Mutating a minibinder against the helical domain of phosphatidylinositol 4-kinase alpha 1

The surface covered by this binder was a largely helical patch of leucines and isoleucines, interspersed with polar and charged side chains. It belonged to the PIK helical domain of phosphatidylinositol 4-kinase alpha 1 from Arabidopsis thaliana, against which the 77-residue minibinder laid two helices. All structures and outcomes here were computed, so they are plausible predictions that no measurement has confirmed.

Target sequence: TEYAKTAFSVDPRIALSVASRFPANASVKSEVTQLVQTNIVDLRTIPEALPYFVTPKNVEENSVLLQQLPHWAACSITQALEFLTPAYKGHPRVMAYVLRVLESYPPERVTFFMPQLVQSLRYDDGRLVEGYLLRATQRSDIFAHILIWHLQGEDVQETPKDGSIDKNAAFQEILPQ

Starting binder sequence: GEESEEELMRRLRVSARILFRVMLIFQERLREEYRKGRHHSPRARYVRTIIRLLRIIVLIMAAMVGNKELITKTLNA

Structure prediction before any mutation:
Amino acid sequence: TEYAKTAFSVDPRIALSVASRFPANASVKSEVTQLVQTNIVDLRTIPEALPYFVTPKNVEENSVLLQQLPHWAACSITQALEFLTPAYKGHPRVMAYVLRVLESYPPERVTFFMPQLVQSLRYDDGRLVEGYLLRATQRSDIFAHILIWHLQGEDVQETPKDGSIDKNAAFQEILPQ
Amino acid sequence: GEESEEELMRRLRVSARILFRVMLIFQERLREEYRKGRHHSPRARYVRTIIRLLRIIVLIMAAMVGNKELITKTLNA
Repeated sequence: TEYAKTAFSVDPRIALSVASRFPANASVKSEVTQLVQTNIVDLRTIPEALPYFVTPKNVEENSVLLQQLPHWAACSITQALEFLTPAYKGHPRVMAYVLRVLESYPPERVTFFMPQLVQSLRYDDGRLVEGYLLRATQRSDIFAHILIWHLQGEDVQETPKDGSIDKNAAFQEILPQ
Repeated sequence: GEESEEELMRRLRVSARILFRVMLIFQERLREEYRKGRHHSPRARYVRTIIRLLRIIVLIMAAMVGNKELITKTLNA
């Protein structure tokens, strides 16, 4: 508790590290949350602070703290994908930040998370994730192929009555080997 | 997990729409190759093949969800 305040005054990243090492400690988590939210402008270069103010509660309350997101350094792809889940309700500032983060990475790095991106289309009412997918397709043939692969596999494939054509196999024959 | 038929149809509608738009992106790439005089390059042939495959996939998905407008757009594109 007092250690979190002391660590924070030396370097906020130390306090965030301590909180991450003791995730079950509600007292440490609460104290670091308060420190992050009261010192938010000073932390803009530290993406590890994001989970302490980009929270489902703050999203639901439309907290003014979310106005800091345009100024924040880019987080990991994994963290950005967490913000795409329904817990964050597609909040416009969160979505804008997430898309900026994903755009900052080479599309080929994002392909490792394609199943999660495609999953997020279930809640993509504003077609924002769809827009990213199309822009990334224009930037990378590899991204395009992996996207096509995942999307064409979402159907329950019916066997043609006059014969069988496996569209997965046909598509694989034209992919670069 | 298991999902309802309605949820599956919704996902297929979204996927078909996105794949149709990807097909349009590849069509523009093909037009770019033609503008450069590369009608018979390996690149142009590759892109034409992807467009043909995407057209088939989109037509199948659009038929599965009963989207006649998308069927017409895909045949005419």

Each design was made from and compared with the baseline, meaning the best design up to that point. Residues numbered up to 77 below are the binder's, and those above 100 are the target's.

The first design, with serine in place of Thr49 in helix 2, was predicted to be slightly helpful and became the baseline. Both side chains rested against the target's Ile174, while binder Leu19 lost contact with Gln152. These contacts did not explain the small gain.

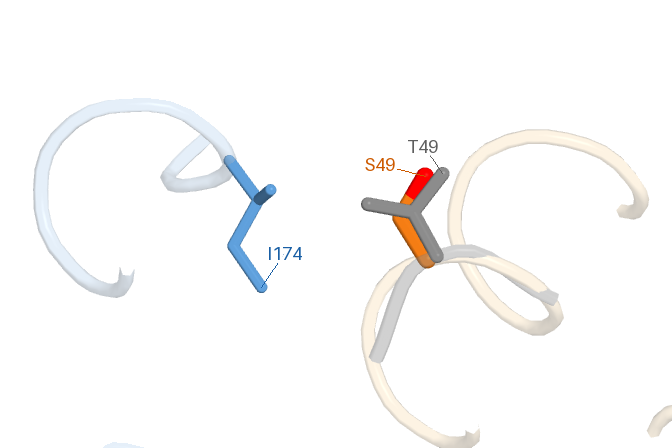
Serine in place of Thr49 beside target Ile174, with the old side chain gray, the new one orange and the target residue blue. These views use one predicted model apiece and draw its polar contacts as dashes; only those that persist from model to model count as bonds in the text.

Tryptophan in place of Arg17 in helix 1 was predicted to be harmless, and the baseline stood. Arginine had formed a salt bridge with the target's Glu130 but also lain against the positive Arg127. Tryptophan found no lasting contact, so the lost attraction and relieved repulsion may have offset each other.

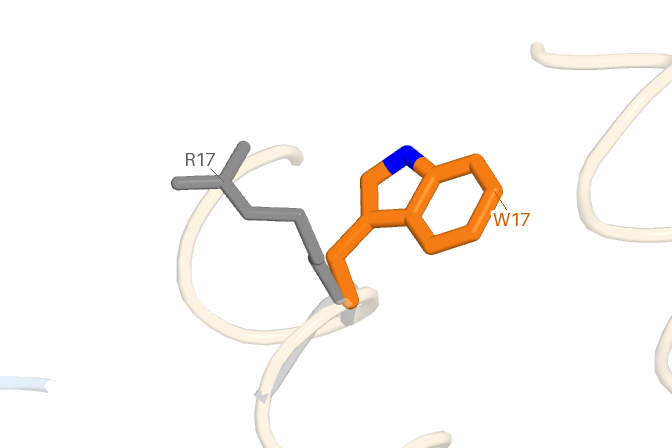
Tryptophan in place of Arg17, with the old binder overlaid on the new pose and no target residue close enough to draw.

Histidine in place of Leu53 in helix 2 was predicted to improve binding slightly and was carried forward. Leucine had packed against the target's Phe171, whereas histidine hydrogen-bonded to Gln152. Its ring can donate or accept a hydrogen bond, which probably suited the glutamine amide.

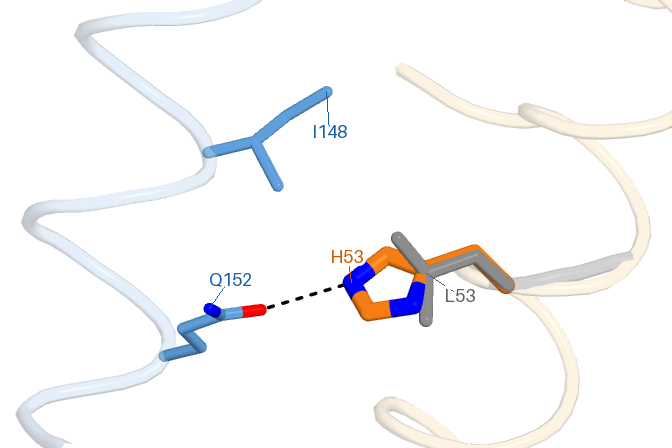
Histidine in place of Leu53 near target Ile148 and Gln152, with the old binder overlaid on the new pose.

With serine in place of Leu19 in helix 1, the next design was predicted to impair binding severely and was set aside. Leucine had nestled against the target's Ile148 and Leu151, but serine only grazed Leu151. A small polar group probably left this hydrophobic patch poorly covered.

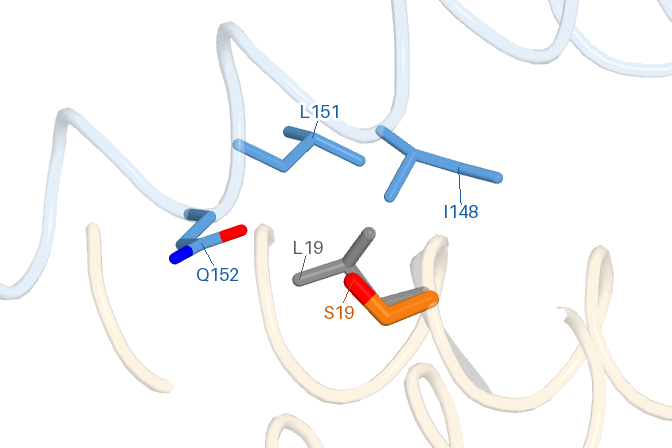
Serine in place of Leu19, with target Ile148, Leu151 and Gln152.

Leucine in place of Tyr46 and glutamine in place of Ile50, both in helix 2, were together predicted to be neutral and were not kept. Tyrosine had packed against and hydrogen-bonded to the target's His145, which isoleucine only brushed. Leucine did neither and glutamine did both, suggesting that one position compensated for the other.

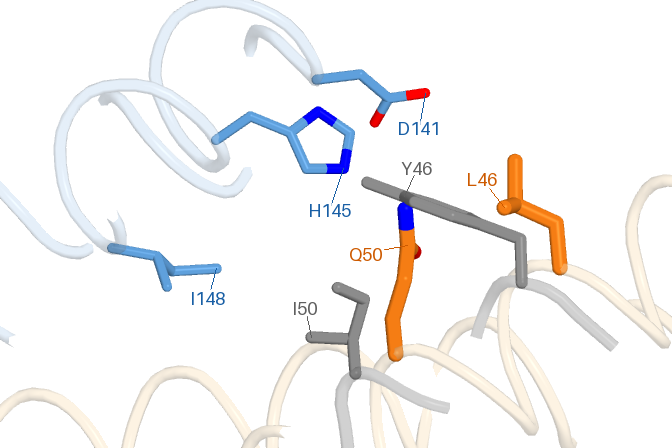
Leucine in place of Tyr46 and glutamine in place of Ile50, with target Asp141, His145 and Ile148.

Leucine in place of Arg29 in helix 1 was predicted to be harmful, so arginine stayed. It had formed a salt bridge with the target's Asp141 and hydrogen bonds to the backbone of Thr137 and Gln138. Leucine can make neither kind of bond, which likely explained why it held no contact and the binder shifted.

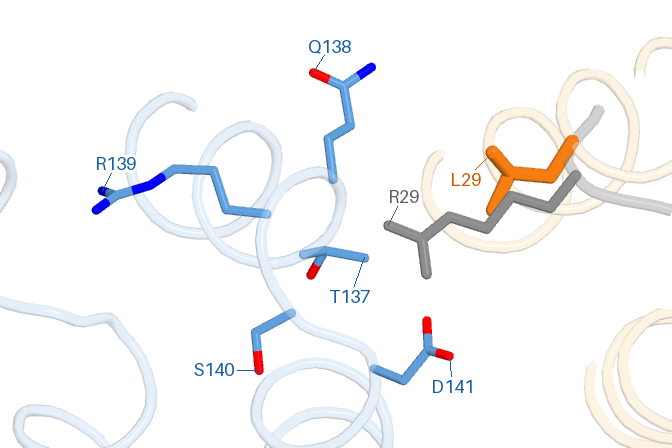
Leucine in place of Arg29, with target Thr137, Gln138, Arg139, Ser140 and Asp141.

Methionine in place of Ser15 in helix 1 left predicted binding about the same and was not retained. The longer side chain kept the target's Leu151 and reached Glu154 as well. However, the binder shifted and its Val14 left Leu121, so contacts seemed to be traded more than added.

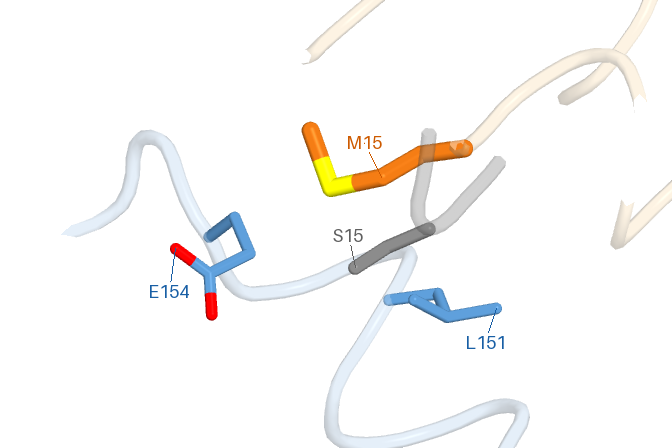
Methionine in place of Ser15, beside target Leu151 and Glu154.

Putting tyrosine in place of Arg43 in helix 2 was predicted to be harmless, and the baseline stayed. A hydrogen bond to the target's Asp141 replaced the salt bridge to that residue, suggesting that a positive charge was not required at this position.

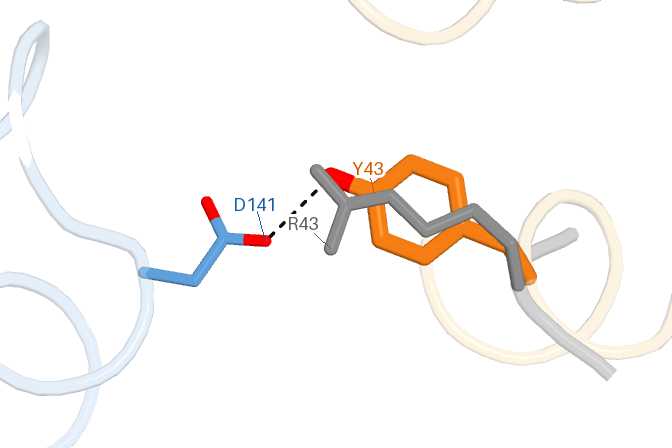
Tyrosine in place of Arg43, beside target Asp141.

Tyrosine in place of Glu3, in the binder's N-terminal loop, was predicted to make little difference and was not adopted. A salt bridge with the target's Arg122 gave way to packing against Glu158. Binder Glu7 paired with Arg122 instead, perhaps covering the loss.

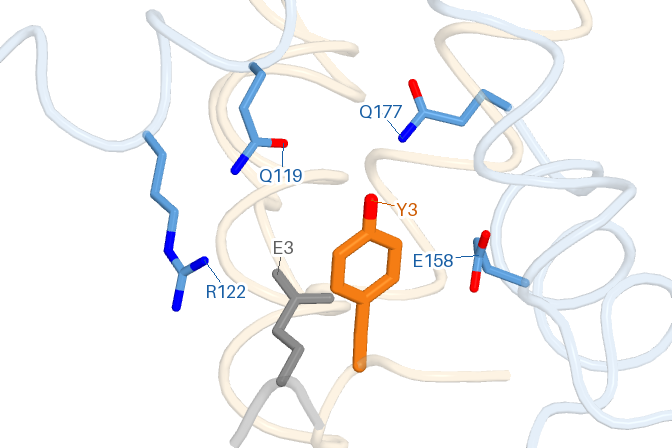
Tyrosine in place of Glu3, with target Gln119, Arg122, Glu158 and Gln177.

Tyrosine in place of Val22 in helix 1 was predicted to be very harmful and was dropped. Valine had fitted against the target's Thr137 and Ile148. With tyrosine, the binder could not be placed reliably, so there were no new contacts to inspect. The ring was probably too large for the space.

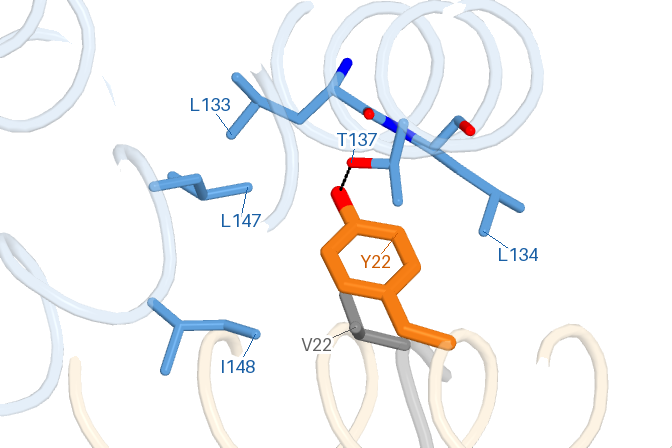
Tyrosine in place of Val22, with target Leu133, Leu134, Thr137, Leu147 and Ile148.

The next design combined isoleucine in place of Arg21 in helix 1 with lysine in place of Arg43, a pair predicted to be harmless but not kept. Isoleucine preserved the packing against the target's Leu134, while lysine did not maintain the salt bridge to Asp141. That bridge from position 43 again appeared dispensable.

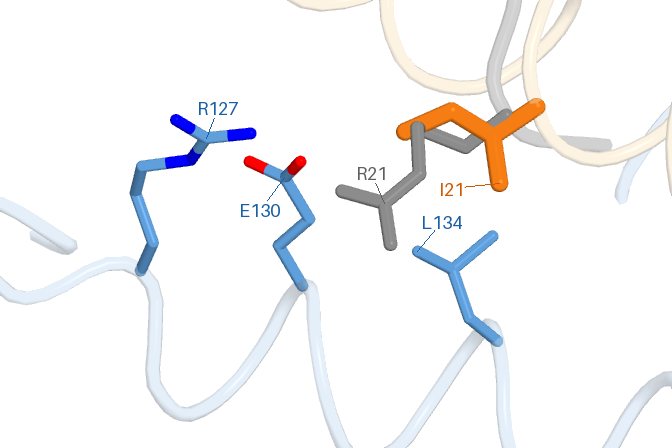
Isoleucine in place of Arg21, with target Arg127, Glu130 and Leu134.

Leucine in place of Met64 in helix 2 was predicted to be neutral, leaving the baseline unchanged. Methionine had only skimmed the target's Ala170, and leucine made an equally faint contact with Lys167. Neither seemed engaged enough to matter.

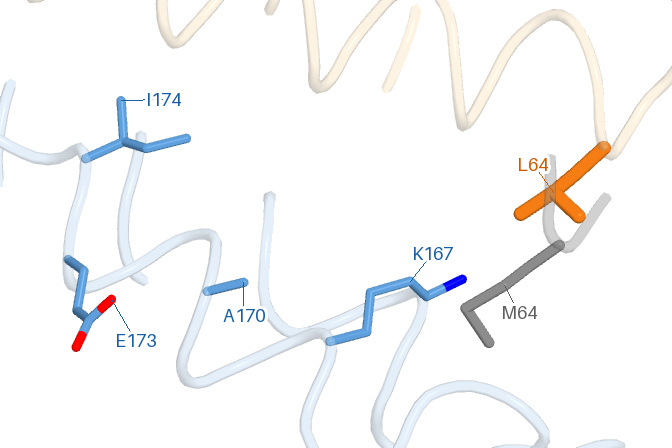
Leucine in place of Met64, with target Lys167, Ala170, Glu173 and Ile174.

For glutamine in place of Glu3, essentially no change was predicted, and glutamate stayed. The uncharged amide lost the salt bridge to the target's Arg122 and found no stable partner. As with tyrosine here, the result suggested that this loop's bridge contributed little.

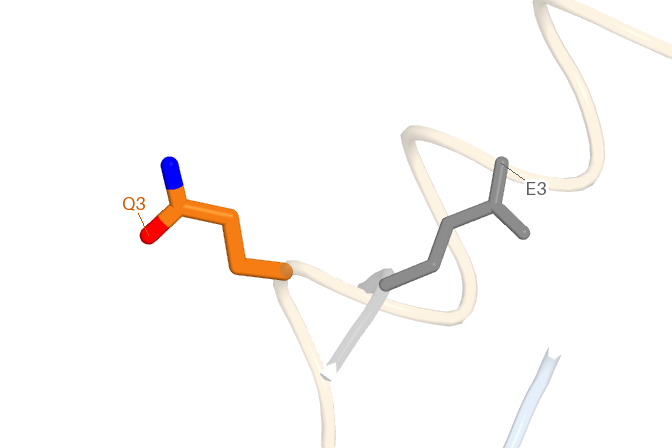
Glutamine in place of Glu3, with the old binder overlaid on the new pose and no target residue close enough to draw.

Tryptophan in place of Ile57 in helix 2 was predicted to be harmless and was not carried forward. It kept the packing against the target's Gln152, added a hydrogen bond to it and reached Val156. Losses elsewhere, including the hydrogen bond from binder Tyr46 to His145, may have balanced these gains.

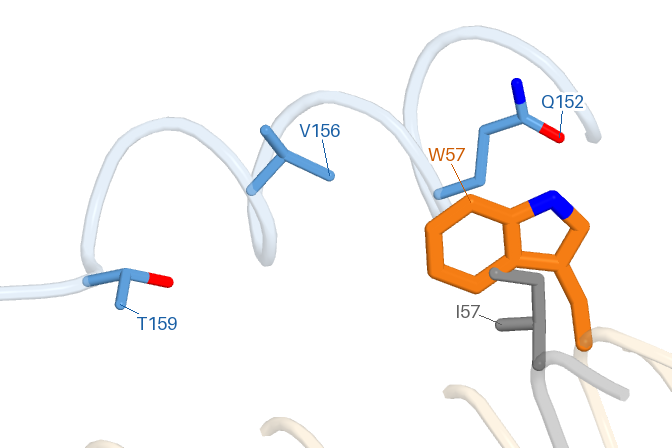
Tryptophan in place of Ile57, with target Gln152, Val156 and Thr159.

In the N-terminal loop, tryptophan in place of Glu2 was predicted to have no real effect, so the baseline held. Neither side chain stayed in touch with the target, which probably explained why so large a chemical change was tolerated.

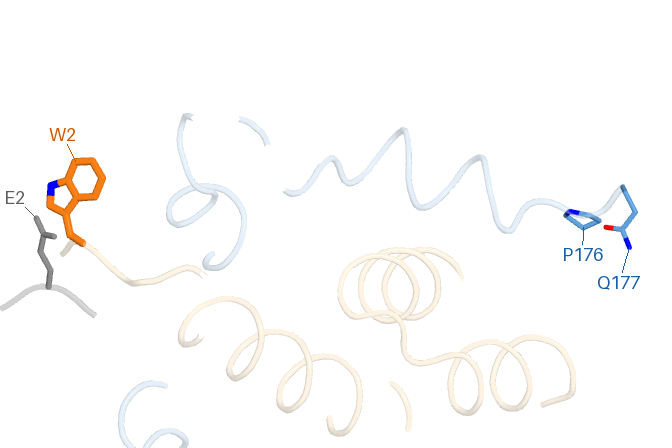
Tryptophan in place of Glu2, with target Pro176 and Gln177.

Isoleucine in place of Val22 and valine in place of Ile57 were together predicted to improve binding, and this design became the baseline. Ile22 kept the target's Thr137 and Ile148 and also reached Leu147. Val57 kept Gln152 and gained Val156, which binder Ile60 now met too, while binder Arg11 formed a salt bridge with Asp155. A closer hydrophobic fit was a plausible cause, but neither mutation was tested alone, so neither could take the credit.

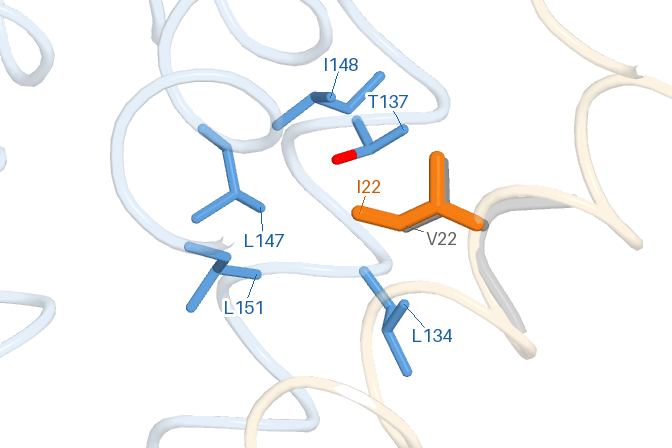
Isoleucine in place of Val22, with target Leu134, Thr137, Leu147, Ile148 and Leu151.

Lysine in place of Arg21 was predicted to be harmless and was not retained. Like arginine, it paired with the target's Glu130, lay against Leu134 and sat near the positive Arg127. Both offer a charged tip on a hydrocarbon stem, which apparently made them interchangeable here.

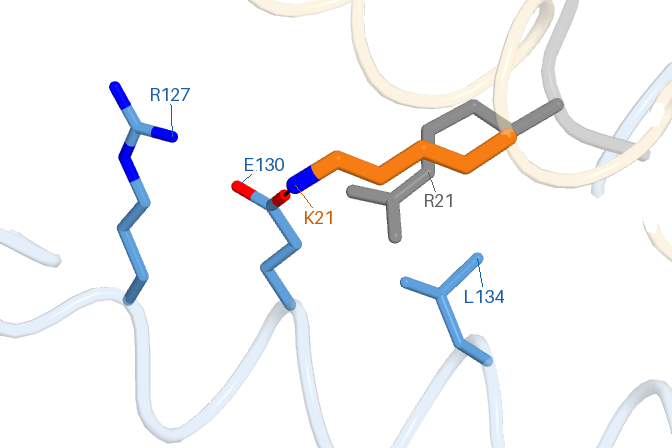
Lysine in place of Arg21, with target Arg127, Glu130 and Leu134.

Histidine in place of Arg17, combined with glutamine in place of Ile22, was predicted to impair binding greatly and was discarded. Arginine had contacted the target's Arg127 and Glu130, and isoleucine Thr137, Leu147 and Ile148, but the new design had no trustworthy pose. Since position 17 had tolerated tryptophan, a polar amide in the hydrophobic site at 22 was the likelier cause, though the mutations were not separated.

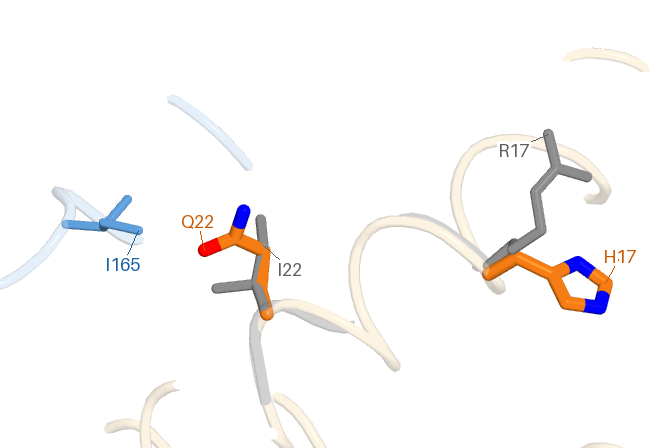
Histidine in place of Arg17 and glutamine in place of Ile22, with target Ile165 and the old binder overlaid on the new pose.

Isoleucine in place of Leu19 was predicted to be neutral, and leucine stayed. The new side chain gave up the target's Ile148 but still packed against Leu151. Set beside the serine result, this suggested that hydrophobic bulk mattered more here than exact shape.

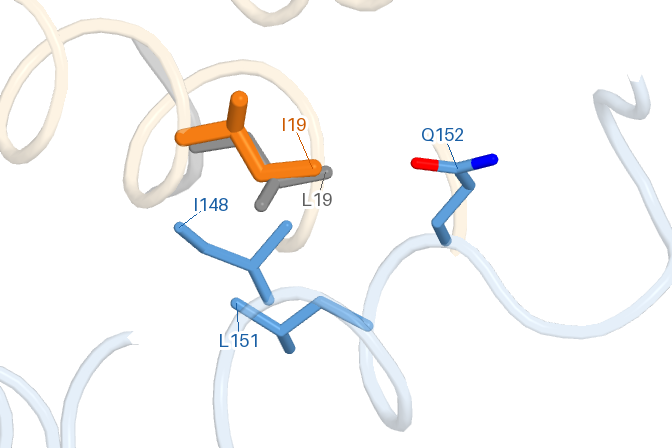
Isoleucine in place of Leu19, with target Ile148, Leu151 and Gln152.

The best design overall carried isoleucine in place of Val22, serine in place of Thr49, histidine in place of Leu53 and valine in place of Ile57. Together these were predicted to improve binding greatly over the start.

Final binder sequence: GEESEEELMRRLRVSARILFRIMLIFQERLREEYRKGRHHSPRARYVRSIIRHLRIVVLIMAAMVGNKELITKTLNA

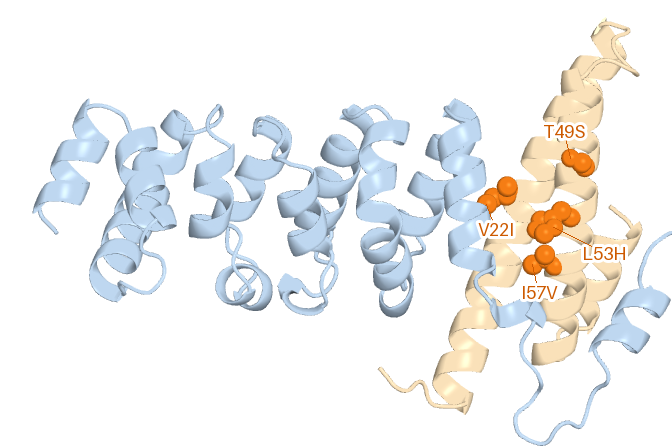
The whole final complex, with the target pale blue, the binder pale orange and the side chains that differ from the start as orange spheres.

For this target, the predictions favored a binder whose first helix covered the hydrophobic patch around Leu147, Ile148 and Leu151. That meant leucine or isoleucine at position 19 and a compact, branched hydrophobic side chain at 22, best as isoleucine paired with valine at 57. They also favored arginine at 29, to engage the target's Asp141 and nearby backbone, and more mildly serine at 49 and histidine at 53 facing Gln152. Positions 2, 3, 15, 17, 21, 43 and 64 accepted substitutions without gain, as did 46 and 50 together. The changes to avoid were a small polar residue at 19, a bulky ring or probably a polar amide at 22, and a nonpolar residue at 29.